Student: This site mixes exposed hydrophobic side chains and strand backbone with charged and polar groups. How does a nanobody cover the greasy parts while giving the polar ones suitable partners?

The target is a DUF3389 family protein from an unclassified Shewanella, possibly just one domain: MILNIPLGKIIITAHEVQVRLTSSGVVLQSYCEDLVLLPGPLLLADAGAVRWSLPLSQEAADVMLDVIGPQLLKR

The starting nanobody is: QVQLVESGGGLVQAGGSLRLSCAASGSISSISSMGWYRQAPGKQRELVAAIYSTGGAEYADSVKGRFTISRDNAKNTVYLQMNSLKPGDTAVYYCNLDQLRNDRDYDYWGQGTQVTVSS

Backbone model:
């Protein structure tokens, strides 16, 4: 699954997510199980070697919830 | 391996409408993301709209409520219906197809189609 967003793109595989930021060339990575979706909506990765967060549109958040599952809403 | 052909651009009066089309051919995976970007002179290219393989769509805030993206999967074609056009929508519009193959992403771009909105 690939989501094109204004800042770049989000690549969702079976086990992990990569966020590629177009203007900076930065690539953020997390396992799907380590992601949390917070109000805003805000995507948070806080269990890997690097803590990062990404503001999402409601549409992108809804797609991530459908693809990854309701565990995104826990914690 | 993928070719994108855009059509439907042109000159239109403010308040008017245009419909852009982009036909994709070649080695297209069953799961791909398609969309439209635009670039005005002296500005960076920006996302206008994207349609996800799930059927959901992303829009830039500046076009929400005026533009609608749709996809015909049988024809591998994406459409951008542009209503209530403003002079600020003047740009070259590029079709994009992005696909994941063997956990690698591949980007494809059209040559662009000019949209000019006169006041």
């Amino acid at each position: 699954m690939i989501l094109n967003i204004p800042l770049g793109k989000i690549i969702i595989t079976a086990h992990e997510v990569q966020v590629r930021l177009t203007s900076s060339g930065v690539v953020l990575q997390s396992y799907c199980e380590d992601l949390v979706l917070l109000p805003g909506p805000l995507l948070l990765a806080d269990a890997g070697a690097v803590r990062w967060s990404l503001p999402l549109s409601q549409e992108a958040a809804d797609v991530m919830l459908d693809v990854i599952g309701p565990q995104l809403l826990k914690r | 391996q993928v070719q994108l052909v855009e059509s439907g651009g042109g000159l239109v009066q403010a308040g008017g409408s245009l419909r852009l089309s982009c036909a994709a051919s070649g080695s297209i995976s069953s799961i791909s993301s398609m969309g439209w970007y635009r670039q005005a002179p002296g500005k960076q290219r920006e996302l206008v709209a994207a349609i996800y393989s799930t059927g959901g769509a992303e829009y830039a805030d500046s076009v929400k409520g005026r533009f609608t993206i749709s996809r015909d999967n049988a024809k591998n074609t994406v459409y951008l219906q542009m209503n209530s056009l403003k002079p600020g929508d003047t740009a070259v519009y590029y079709c994009n197809l992005d696909q994941l193959r063997n956990d690698r992403d591949y980007d494809y771009w059209g040559q662009g189609t000019q949209v000019t909105v006169s006041s």

Tutor: Its CDR2 lies against target L3, N4, P6 and V63, while CDR3 meets I2, I11, K9 and R20. Numbering is sequential along each chain, not by an antibody scheme. All structures and binding effects here are computed predictions, not measurements. Each mutant is compared with its parent, the best design so far.

Student: What about S33R/S53A? Binder S33, in CDR1, rests on target I2 and hydrogen-bonds to N4, while S53 in CDR2 grazes M1.

Tutor: The mutant underperforms in silico and has no reliable docked arrangement. Arginine may be too long for the serine's space, but the two changes can't be separated.

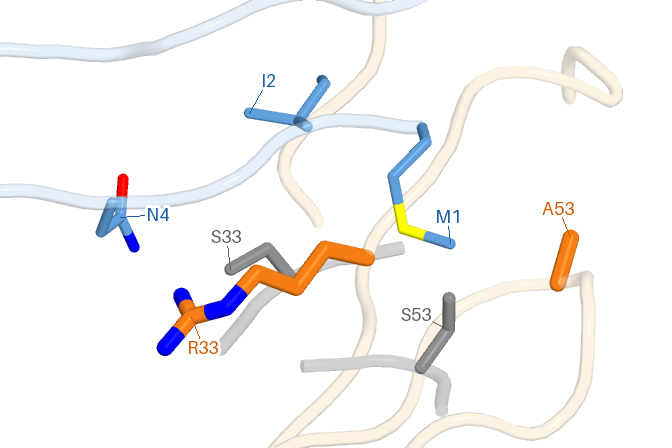
S33R/S53A near target M1, I2 and N4, with old side chains gray, new ones orange and target residues blue. Dashes in these pictures mark polar contacts in a single prediction; the discussion ignores those that don't recur across predictions.

Student: And S33A/L100F? Binder L100, in CDR3, lies against target I2 and I11.

Tutor: Predicted affinity is lower, and the placement is uncertain. Alanine lacks the hydroxyl that bonds to N4, and phenylalanine is bulkier than leucine. Either could matter.

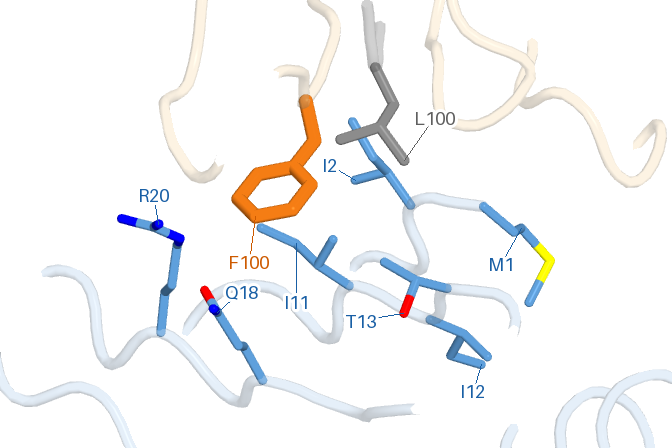
L100F with target residues including I2, I11 and R20.

Student: N96D turns a CDR3 amide into an acid. The asparagine only brushes target N4.

Tutor: This change is expected to enhance affinity, and the mutant becomes the parent. D96 still only brushes N4, though binder Y52 gains contact with target E59. Negative charge may suit the neighborhood of target K9, but no new direct contact at 96 explains the gain.

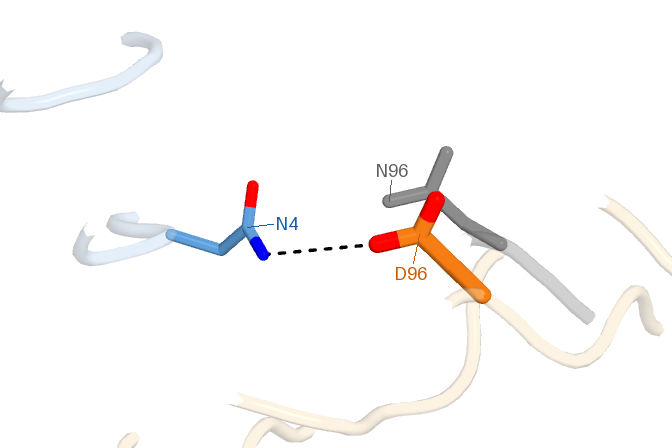
N96D beside target N4.

Student: What does G56F do? That CDR2 glycine has only a glancing contact with target E59.

Tutor: The mutant is expected to be a much weaker binder, and it can't be placed with confidence. The loop may need glycine's backbone freedom, or lack room for a ring.

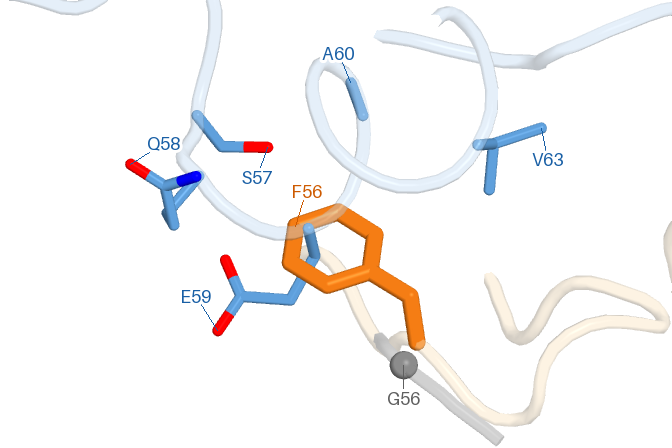
G56F laid onto the parent's pose, near target S57, E59 and V63.

Student: How about S53A/D103Y? Binder S53 skims target M1, and D103 in CDR3 skims T13.

Tutor: Predicted affinity is far lower, with no dependable complex. Such light contacts don't explain that. Either residue might help shape its loop.

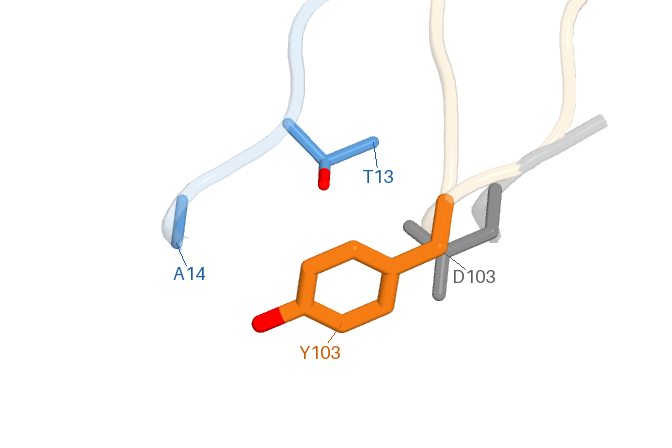
D103Y near target T13 and A14.

Student: Take S33D/D105G. Binder S33 hydrogen-bonds to target N4, and D105 in CDR3 touches I2 and forms a salt bridge with K9.

Tutor: It underperforms badly in silico, and its position on the target is unresolved. Glycine can't make that salt bridge, and aspartate at 33 puts charge near hydrophobic I2. Both are plausible costs.

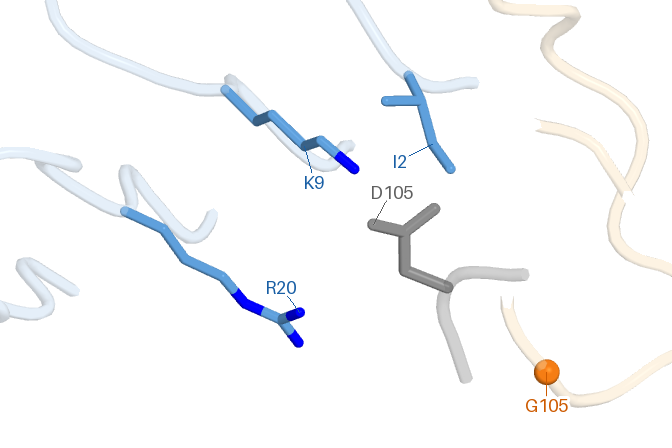
D105G laid onto the parent's pose, with target I2, K9 and R20.

Student: What about Y52W? This CDR2 tyrosine sits against target L3, E59, A60 and V63 and hydrogen-bonds to the N4 backbone.

Tutor: Predicted affinity is much higher, so this is the new parent. Tryptophan keeps all those contacts, while binder A50 now meets N4 and T54 meets M1. The larger ring probably covers the mostly hydrophobic surface between strand and helix more fully, without giving up the hydrogen bond.

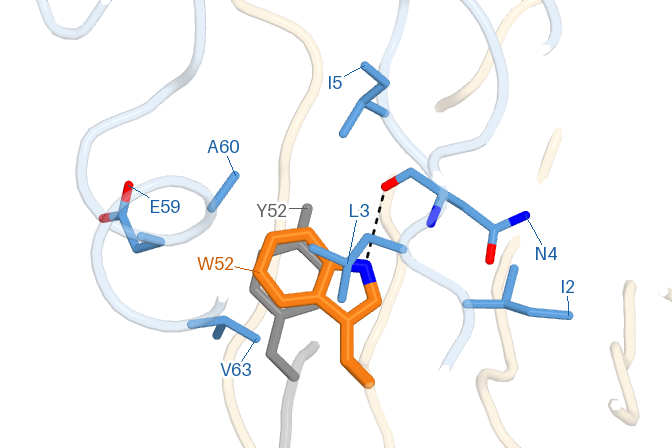
Y52W among target L3, N4, E59, A60 and V63.

Student: And S53F next door, where the serine hardly reaches target M1?

Tutor: That is expected to reduce affinity sharply. The ring does settle against M1, and CDR3 shifts: binder L100 and D105 reach target I11, and D105 pairs with R20 but leaves I2. The added contacts don't account for the loss, though the ring might disturb how CDR2 seats.

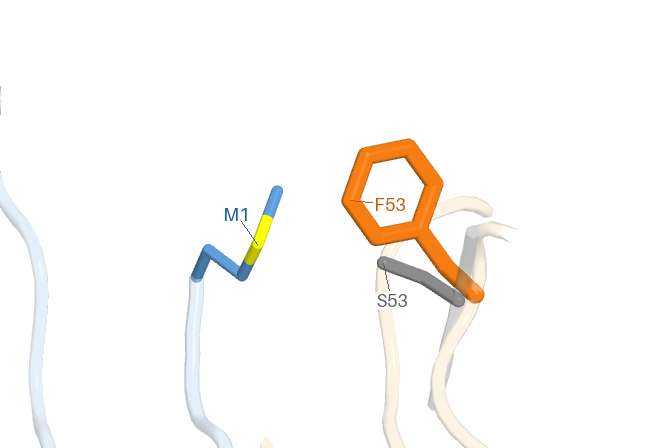
S53F beside target M1.

Student: L100D swaps a leucine resting on target I2 for an acid.

Tutor: The expected result is a far weaker binder. D100 only grazes M1 and I2, and binder D105 and D103 lose contact with I2 and T13, respectively. Binder S32 gains a hydrogen bond to the I2 backbone and D96 a salt bridge with K9, but these apparently can't repay the lost hydrophobic cover.

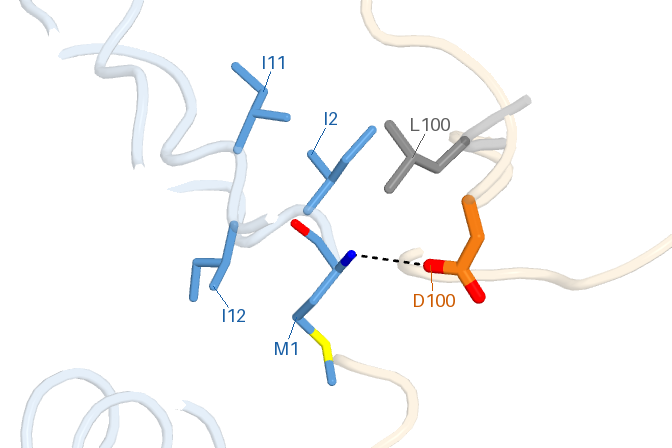
L100D near target M1, I2 and I11.

Student: What of S33G/L100V? In this parent, S33 lightly touches target I2 and N4, and L100 leans on I2.

Tutor: Predicted affinity is much lower, and no trustworthy pose emerges. Valine may fall short of I2, or glycine may loosen CDR1.

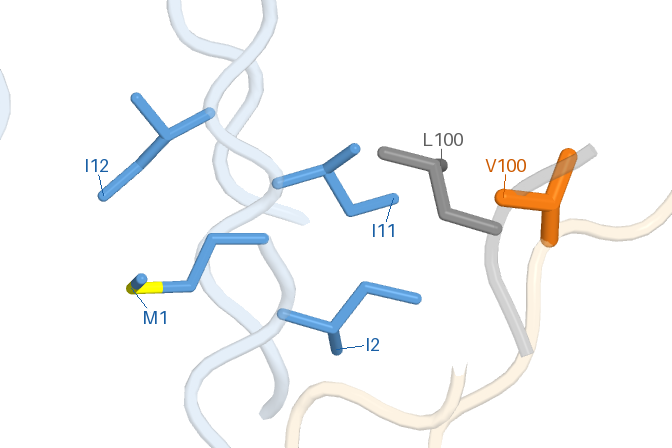
L100V laid onto the parent's pose, near target M1, I2 and I11.

Student: D96R reverses the charge of a residue that just brushes target N4.

Tutor: This mutant strongly underperforms in silico and has no convincing placement. Arginine brings bulk and positive charge near target K9. With aspartate ahead of asparagine and arginine far behind, the position seems to favor a small acid.

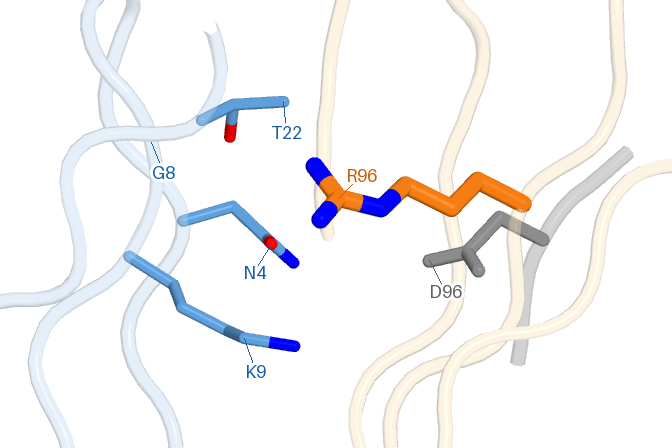
D96R near target N4, G8, K9 and T22.

Student: How does L100Y fare, with a ring replacing the leucine on target I2?

Tutor: It is expected to be a weaker binder. Tyrosine touches both I2 and I11, and binder D105 gains a salt bridge with R20, but A50 leaves target N4 and D103 leaves T13. The ring seems to keep the hydrophobic contact at the expense of fit elsewhere, a smaller penalty than aspartate's.

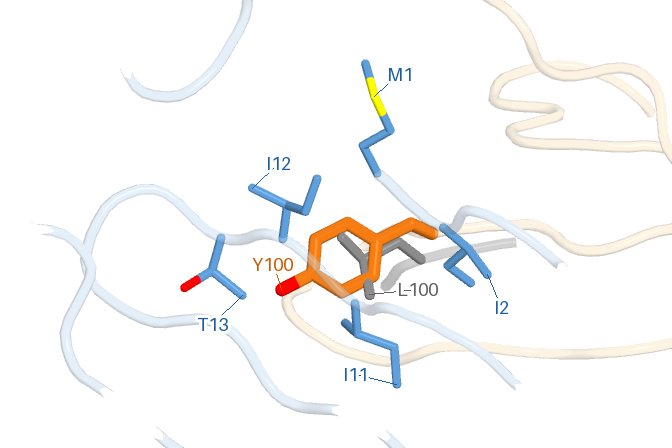
L100Y with target residues including I2, I11 and T13.

Student: E58N/D105N neutralizes two acids. Binder E58, in CDR2, lies on target I5 and P6 and hydrogen-bonds to S57. D105 touches I2 and pairs with K9.

Tutor: Together they are expected to reduce affinity greatly. N58 now hydrogen-bonds to target R20, while N105 contacts L7 and G8 and bonds to T22 and the P6 backbone. Binder D96 pairs with K9, and T54 leaves V63. Such different partners suggest the nanobody has reoriented, though neither change can be singled out.

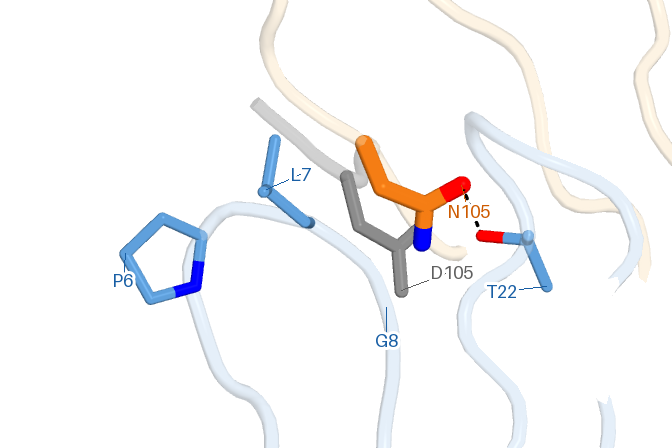
D105N with the parent laid onto the mutant's pose, near target P6, L7, G8 and T22.

Student: T54V replaces a hydroxyl with a methyl in CDR2. The threonine contacts target M1 and V63.

Tutor: Predicted affinity is far lower. Valine keeps M1 but loses V63, while binder L100 picks up I11. As the two side chains are similar in shape, the hydroxyl may help hold the loop in position.

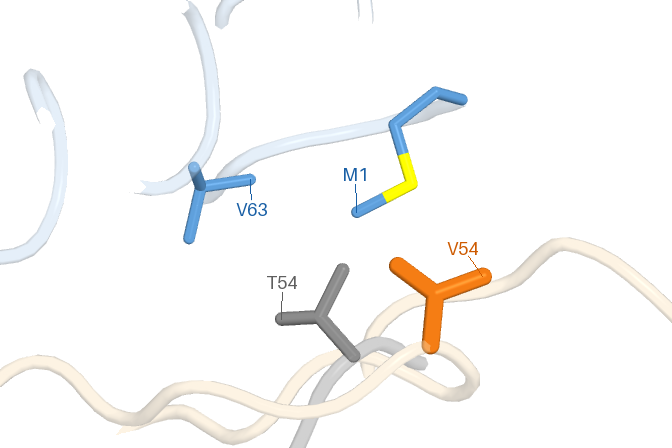
T54V with target M1 and V63.

Student: And A57M/Y59F, also in CDR2? Binder A57 grazes target E59, and binder Y59 grazes P6.

Tutor: The mutant outperforms its parent in silico and replaces it. M57 makes a backbone hydrogen bond to target E59, F59 still only grazes P6, and binder D105 gains I11. The loop may sit better against the helix, but the credit belongs to the pair.

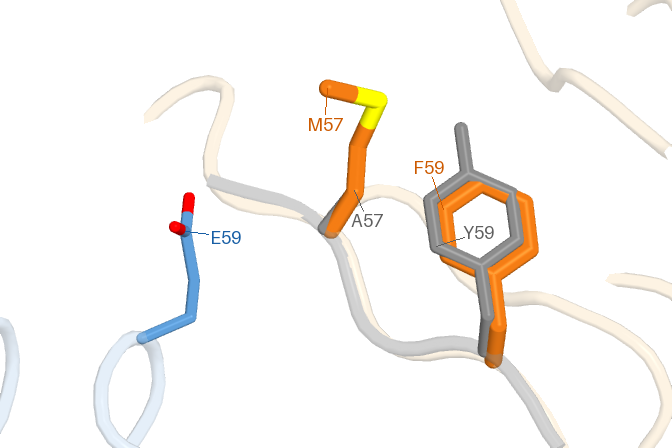
A57M/Y59F with target E59.

Student: What about D98A? This CDR3 aspartate touches target I2 and K9, hydrogen-bonds to N4 and forms a salt bridge with K9.

Tutor: Predicted affinity is essentially unchanged, so the parent stays. Alanine keeps only the I2 contact, and binder D105 settles against R20. Binder D105 and D107 also pair with K9, which may make this acid dispensable.

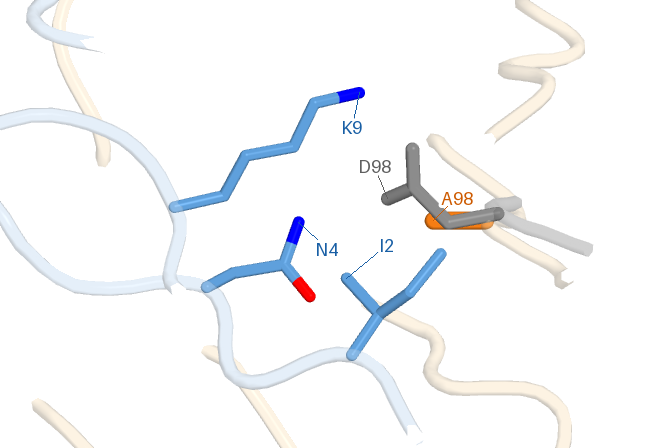
D98A with target I2, N4 and K9.

Student: And D98Y, replacing that same aspartate amid target I2, N4 and K9?

Tutor: Here a much weaker binder is expected, with no reliable pose. Since alanine removes the charge without evident cost, the ring's bulk is the likelier problem.

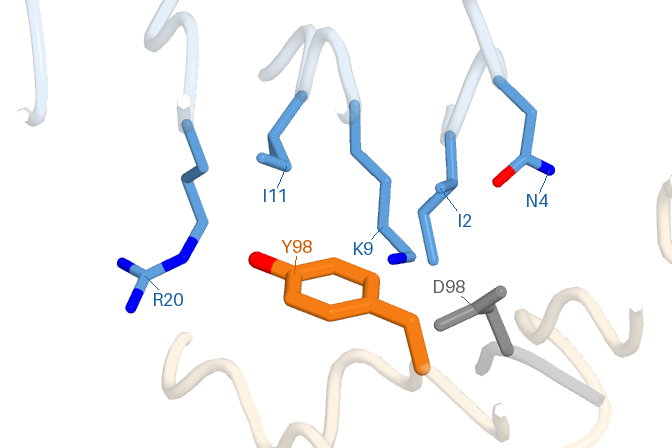
D98Y with target I2, N4, K9, I11 and R20.

Student: How does G56F behave in this parent, with M57 beside it? The glycine still skims target E59.

Tutor: Again it underperforms heavily in silico and can't be placed reliably. The same result in two backgrounds suggests a local limit on space or backbone shape.

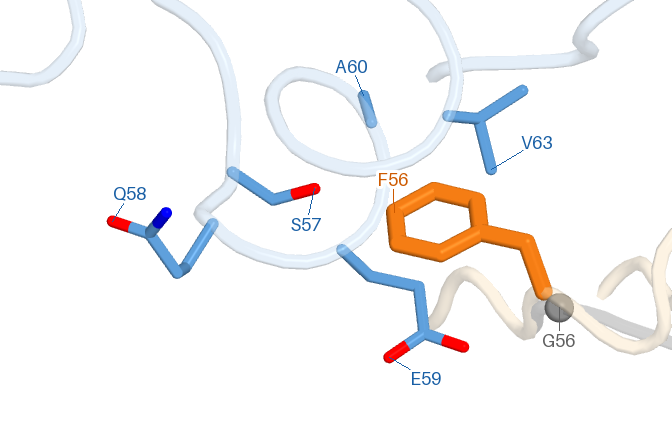
G56F laid onto the current parent's pose, near target S57, E59 and V63.

Student: What about S33Q? The serine now hydrogen-bonds to the backbone of target I2.

Tutor: It is expected to reduce affinity steeply, and the docking is uncertain. Glutamine can hydrogen-bond too, but is probably too long so near the strand. Every mutant replacing S33 underperforms, although only this one isolates the position.

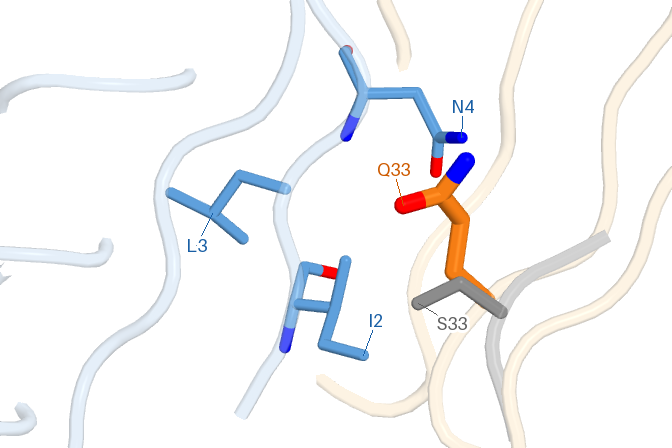
S33Q laid onto the parent's pose, near target I2, L3 and N4.

Student: Which design comes out best overall?

Tutor: The one carrying Y52W/A57M/Y59F/N96D. Its predicted affinity is far higher than the starting nanobody's, with moderate confidence in the modelled interface.

Its sequence is: QVQLVESGGGLVQAGGSLRLSCAASGSISSISSMGWYRQAPGKQRELVAAIWSTGGMEFADSVKGRFTISRDNAKNTVYLQMNSLKPGDTAVYYCDLDQLRNDRDYDYWGQGTQVTVSS

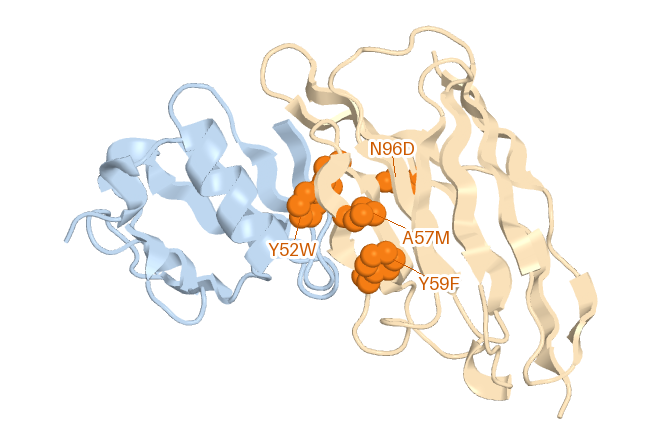
The final complex, with the target pale blue, the binder pale orange and side chains that differ from the start as orange spheres.

Student: So what does this target want from a binder?

Tutor: The predictions favor a close fit along its N-terminal strand. Binder position 52 suits a large aromatic, tryptophan, which covers target L3, A60 and V63 and bonds to the N4 backbone. Target I2 prefers leucine at 100 to an acid or tyrosine, and a short serine at 33 reaches its backbone.

Target N4 takes hydrogen bonds from binder D96, D98 and framework Y37. Framework L47 and CDR2 E58 cover I5 and P6, and the M57/F59 pair is favored as a unit. An acidic CDR3 suits the basic patch, with D105 pairing with K9 and R20 and D107 with K9, though 98 can be alanine.

The predictions argue against rings at 53, 56 and 98, valine at 54, glutamine at 33, arginine at 96, and neutralizing 58 and 105 together. A residue that scarcely touches this target is not necessarily free to change.